Biochemist: A glutamate on a helix sits in the middle of our site on the bacterial small ribosomal subunit protein bS6, with a strand running nearby.

The target is: MRKYEVLFIANPDIDEDSLNGVIEKISGWIQASGGVVEKVENWGKKRLTYRIQKQRDGQYVLITANMEPSATKELSNNLRFVESIIRSMITLVEE

The starting binder, a nanobody, is: EVQLVESGGGVVQPGGSLRLSCVASRITVSKHYMAWYRQTPGNQRDWLATIYIRGLLVYADSVKGRFTVSRDNAKNTVYLQMNSLRPEDTALYYCRDLTGGYWGQGTLVTVSS

Co-folded model of the target and the binder:
């Protein structure tokens, strides 16, 4: 198990219920791989972070989770098929 | 400021049951991802269960089938129903707001003869 940050940007027009559905879908994939979600931060629209050089309009969510490193590739692939996600990134949190 | 107050801990015999409560203030539990953790001395906090906004329930393998998380939105309260308790369940139990990152102060559960 290692600590990862899963950042995704959803369509700017996504409603709250649909956004929570995306969060729960991602969390379900993390759990199915044996992981644990530790934090879910809804950053809202147009939030800038030091980890993203270009900002896009959208709804930004950061999920912090403990995952096996082998599970992150499958999660990344699954995220590409979520229509409401514009962009996603999975980053290892170093100690 | 957000406060999470756990209660319902106590001493119970092996095989017994307890229900823990976590009353929240300054947040609405139905709009946050809420979780239960526990901690034994000298160890980090272990995740037990999470209740998601849309009702997804997720459990650690160590408690699956024995513990149930739920919430009462009218009371702004999250519960942990603990059944078939074992001595290794002895710990300080914490409620956590995963959305805001806040912790409660904990409630002690002791499972002993």
């Amino acid at each position: 198990m290692r600590k990862y940050e899963v950042l995704f940007i959803a369509n700017p027009d996504i409603d709250e219920d649909s956004l929570n559905g995306v969060i729960e879908k991602i969390s379900g994939w993390i759990q199915a791989s044996g992981g644990v979600v530790e934090k879910v931060e809804n950053w809202g629209k147009k939030r800038l972070t030091y980890r993203i050089q270009k900002q896009r309009d959208g709804q930004y969510v950061l999920i912090t989770a403990n995952m096996e490193p082998s599970a992150t590739k499958e999660l990344s692939n699954n995220l590409r098929f979520v229509e409401s996600i514009i962009r996603s990134m999975i980053t290892l949190v170093e100690e | 400021e957000v406060q999470l107050v756990e209660s319902g801990g106590g001493v119970v015999q092996p095989g017994g049951s307890l229900r823990l409560s976590c009353v929240a203030s300054r947040i609405t539990v139905s709009k946050h991802y809420m979780a239960w953790y526990r901690q034994t001395p000298g160890n980090q906090r272990d995740w037990l269960a999470t209740i998601y906004i849309r009702g997804l329930l997720v459990y650690a393998d160590s408690v699956k089938g024995r513990f149930t998380v739920s919430r009462d939105n009218a009371k702004n309260t999250v519960y942990l129903q603990m059944n078939s308790l074992r001595p290794e369940d002895t710990a300080l139990y914490y409620c956590r707001d995963l959305t805001g990152g806040y912790w409660g102060q904990g409630t002690l559960v002791t499972v002993s003869s």

Structural biologist: That glutamate is target E24. The binder's CDR2 loop covers its helix, while CDR3 meets the strand at target E38 and V40. Numbering is sequential, without an antibody scheme. Every structure and outcome here is a computer prediction, with no lab measurement behind it.

Biochemist: The first trial is I53Y with L56I. Would you keep it or drop it?

Structural biologist: Drop it; predicted binding suffers badly. Binder I53 rests against target N20, and L56 against target E24. The variant cannot be placed reliably, so contacts can't tell us which substitution is responsible. The starting sequence remains the working design.

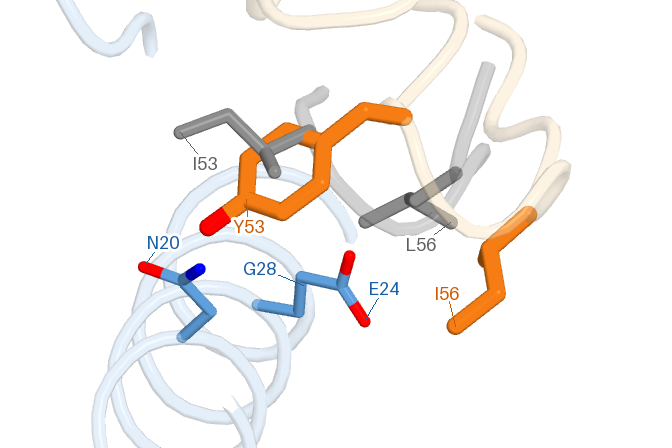
I53Y and L56I near target N20, E24 and G28, with old side chains gray, new ones orange and target residues blue. Throughout, dashed lines are the polar contacts of just the one model drawn; a bond that most other predictions lack is treated as absent in the text.

Biochemist: Evaluate T99N: better binder, worse or equivalent?

Structural biologist: Better, as modelled. In CDR3, threonine only grazes target V40 and E41, whereas asparagine hydrogen-bonds to the V40 backbone. Its amide probably suits the strand's exposed edge. N99 joins the working design.

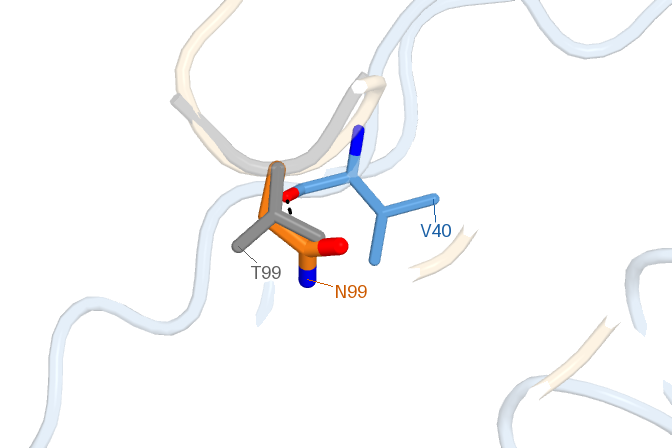
T99N beside target V40.

Biochemist: Briefly, Y52F and binding?

Structural biologist: It sharply impairs predicted binding. Either ring in CDR2 lies against target E24 and S27, so the contacts don't explain why losing the hydroxyl costs so much here.

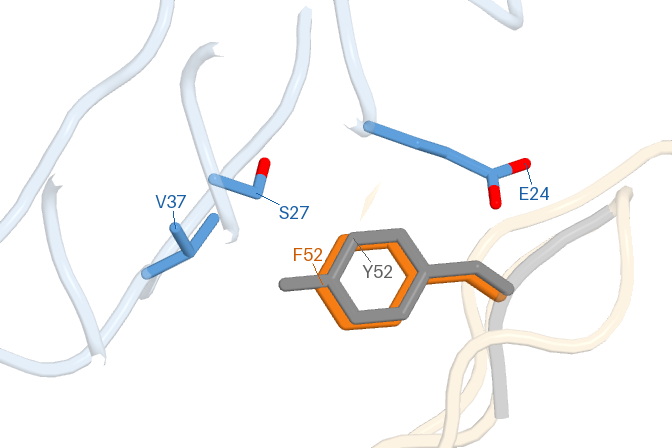
Y52F with target E24, S27 and V37.

Biochemist: I only have budget for improvements. Does Y52F with I53V qualify?

Structural biologist: It doesn't; computed binding falls steeply. Both positions keep their helix partners, though binder Y37 stops packing against target E38. Since Y52F alone does similar damage, it is the likelier cause.

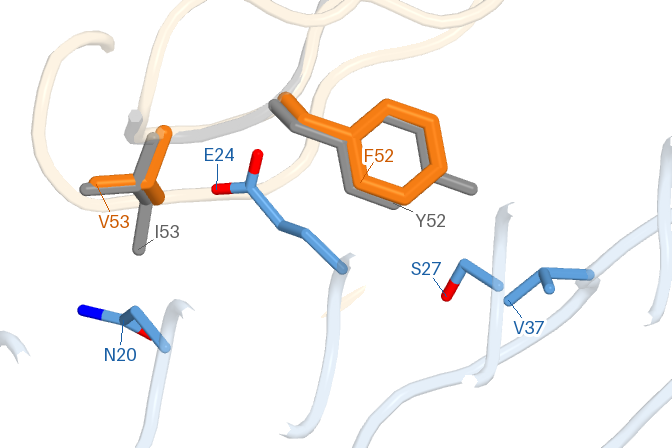
Y52F and I53V with target N20, E24, S27 and V37.

Biochemist: What would you expect from Y59L with G101H?

Structural biologist: Expect much weaker binding. Binder position 59 skims target Q31 either way. The histidine in CDR3 gains packing and a hydrogen bond with target K39, which glycine hardly reaches. But framework residues Y37 and W47 lose their packing against target E38 and Q31, which may outweigh that gain.

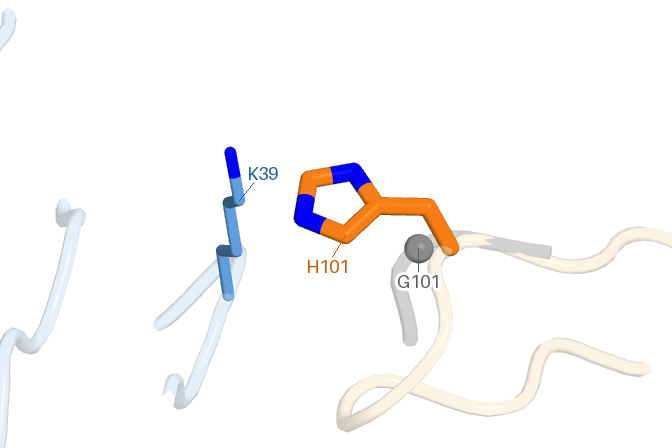
G101H beside target K39.

Biochemist: Keep or drop I53P with R54Y?

Structural biologist: Drop it; the prediction is far worse, with no dependable binding arrangement. Binder R54 forms a salt bridge with target D17 and lies along target N20, G21 and E24. Tyrosine removes that charge, and proline may distort the loop where I53 meets target N20. Either could be responsible.

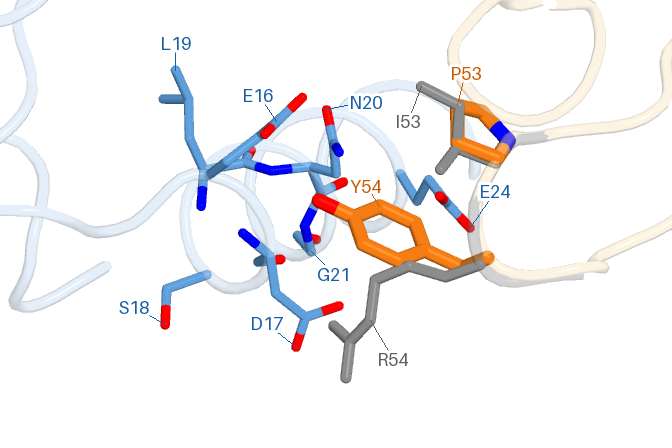
R54Y and I53P laid onto the earlier design's pose, with target D17, N20, G21 and E24.

Biochemist: Is I53V alone better, worse or equivalent?

Structural biologist: About equivalent in the prediction. Valine is one carbon smaller but still reaches target N20, suggesting that the extra carbon adds little. The working design retains I53.

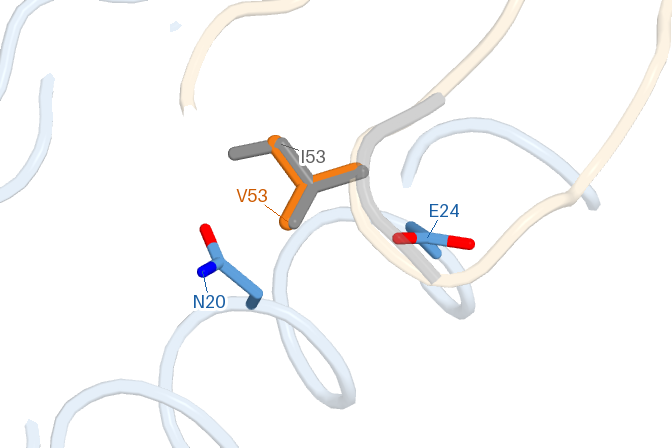
I53V with target N20 and E24.

Biochemist: In short, what does L98V do to binding?

Structural biologist: It impairs modelled binding. The backbone hydrogen bond to target V40 survives, but packing shifts from target E38 to K39. That glutamate also loses its salt bridge to binder R96 and its contacts with binder Y37. Leucine's longer reach may help seat this region.

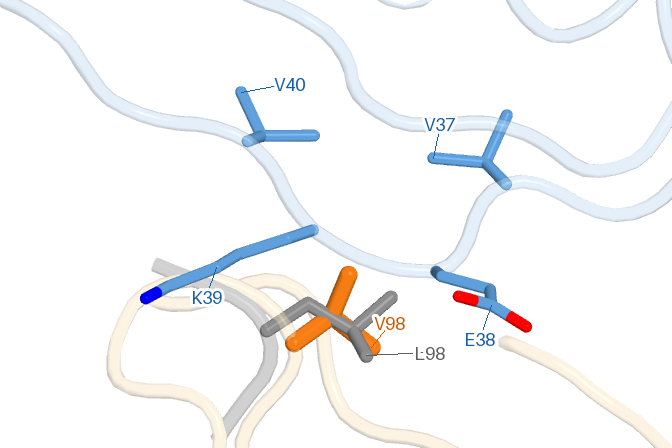
L98V with target V37, E38, K39 and V40.

Biochemist: Does I53V with V58Q earn a place in the budget?

Structural biologist: It doesn't; predicted binding is essentially flat. Binder position 53 still touches target N20. Glutamine at 58 preserves the packing against target Q31 and adds a hydrogen bond to the target S27 backbone, without evident net benefit.

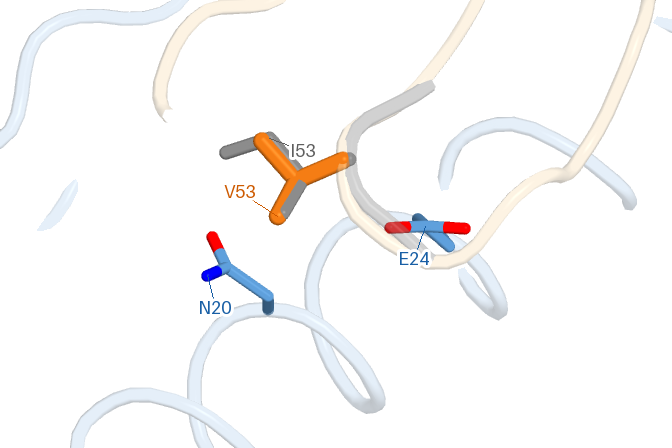
I53V beside target N20 and E24.

Biochemist: What should I expect from Y52E with L98V?

Structural biologist: Expect far weaker binding, with no trustworthy placement on the target. Y52E trades a ring lying against target E24 for a negative charge that could repel it. L98V, shortening the side chain against target E38, is already unfavorable alone.

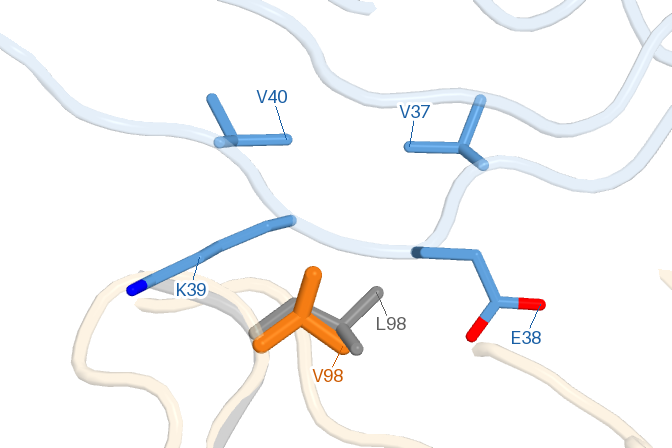
L98V laid onto the earlier design's pose, with target V37, E38, K39 and V40.

Biochemist: Would you keep L56R with G100W?

Structural biologist: No; computed binding suffers greatly. In the working design, L56 only brushes target E24, and G100 target K39. The variant has no convincing docked position. These spots may lack room for larger residues, or CDR3 may need glycine's flexibility.

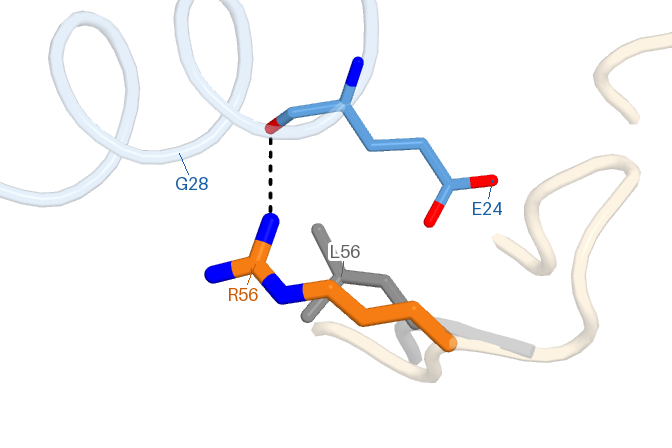
L56R near target E24 and G28.

Biochemist: Evaluate V58Q with R96W: better, worse or equivalent?

Structural biologist: A better binder, by prediction. Where valine simply packs against target Q31, Q58 also hydrogen-bonds to it and to the target S27 backbone. W96 gives up arginine's salt bridge to target E38 but keeps the hydrogen bond to its backbone, presumably through the indole NH. Binder Y37 lets go of that glutamate, while binder L98 gains packing against target V37 and K39.

V58Q makes little difference alongside I53V, which points to tryptophan or the combination, but R96W isn't isolated. Both substitutions enter the working design.

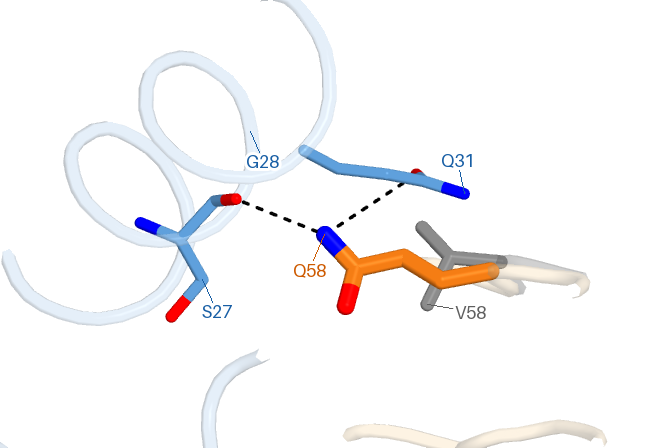
V58Q with target S27, G28 and Q31.

Biochemist: Briefly, W96P with L98K?

Structural biologist: It severely impairs predicted binding, and no reliable complex emerges. Proline cannot donate W96's hydrogen bond to the target E38 backbone. Lysine puts a positive charge where leucine lies along target V37, E38 and K39. Either might disrupt the hold on the strand.

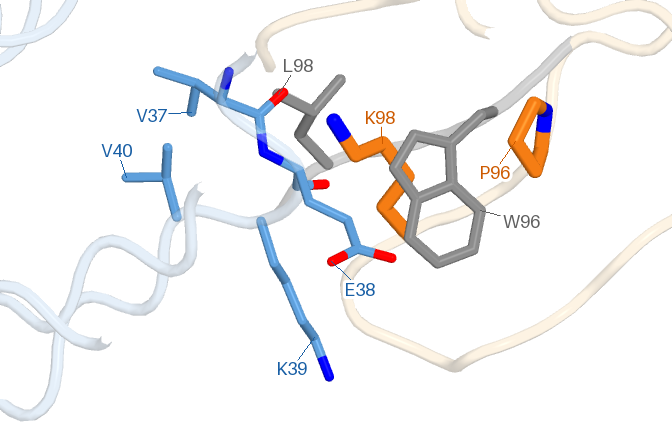
L98K and W96P laid onto the earlier design's pose, with target V37, E38, K39 and V40.

Biochemist: Does L56F with G101R qualify for my budget?

Structural biologist: It doesn't; modelled binding drops a long way. Phenylalanine extends packing from target E24 to G28. Arginine, replacing a glycine that scarcely meets target K39, packs there and forms a salt bridge with target E41. However, binder positions 53 and 56 lose their backbone hydrogen bonds to target E24, which may matter more.

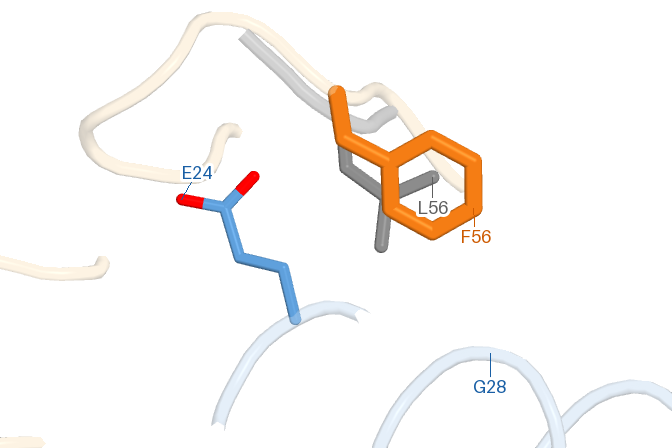
L56F with target E24 and G28.

Biochemist: What would you expect from Y33N with Y52F?

Structural biologist: Expect stronger binding, probably. In CDR1, Y33 hydrogen-bonds to target N20 and packs against target I23, E24 and V40, whereas asparagine merely grazes V40. F52 keeps the ring against target E24 and S27.

These contacts don't explain the gain. Y52F is very damaging in an earlier background, so its effect may depend on N33, or on Q58 and W96. The working design takes both substitutions.

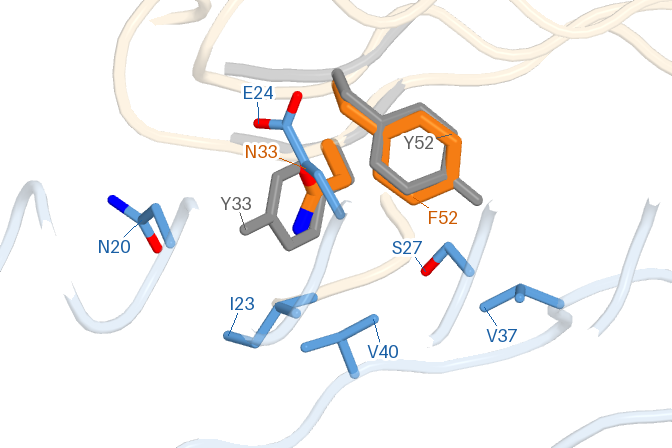
Y52F and Y33N with target N20, I23, E24, S27, V37 and V40.

Biochemist: Keep or drop Y59P?

Structural biologist: Drop it; predicted binding suffers. The backbone of binder Y59 now hydrogen-bonds to target Q31, and proline makes no consistent contact, plausibly because it lacks a backbone NH. Binder I53 also loses its backbone bond to target E24.

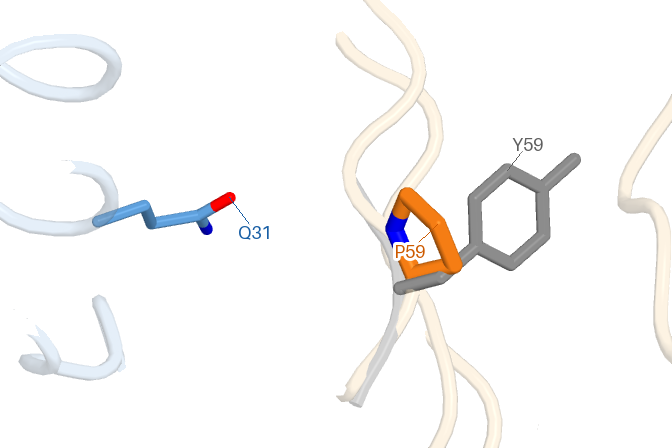
Y59P beside target Q31.

Biochemist: Which design comes out best overall?

Structural biologist: The one carrying Y33N, Y52F, V58Q, R96W and T99N. It is predicted to bind far better than the start, with a confidently modelled interface.

Its sequence is: EVQLVESGGGVVQPGGSLRLSCVASRITVSKHNMAWYRQTPGNQRDWLATIFIRGLLQYADSVKGRFTVSRDNAKNTVYLQMNSLRPEDTALYYCWDLNGGYWGQGTLVTVSS

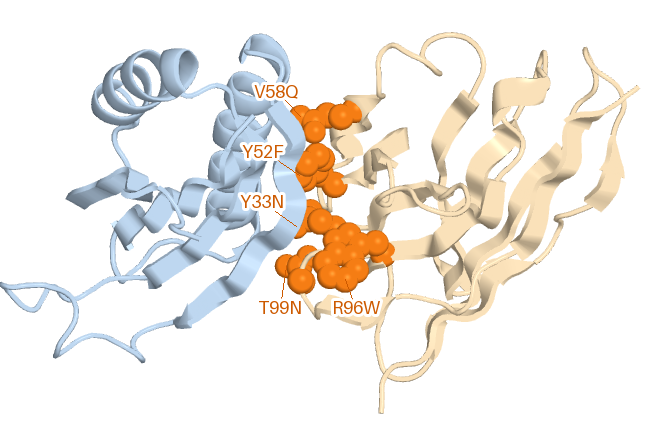
The final complex, with the target pale blue, the binder pale orange and side chains that differ from the start as orange spheres.

Biochemist: So what does this target want from a binder?

Structural biologist: Along the helix, the predictions favor CDR2 backbone hydrogen bonds to target E24, supported by an aromatic ring at binder position 52, isoleucine or valine at 53, and leucine at 56. Binder R54 supplies a positive charge for target D17, and Q58 an amide near target S27 and Q31. Phenylalanine at 52 is favored only in the design that also has N33, Q58 and W96.

Along the strand, they favor hydrogen bonds to the target backbone from binder W96, L98 and N99, with nonpolar packing from L98 and from framework W47 against target V36.

They argue against shortening binder L98 or putting proline at 59. Prolines at 53 and 96, charges at 52 and 98, and bulky replacements for G100 and G101 also fare poorly, though each appears only in paired substitutions. Extra contacts alone are no sign of improvement, especially when existing ones are lost.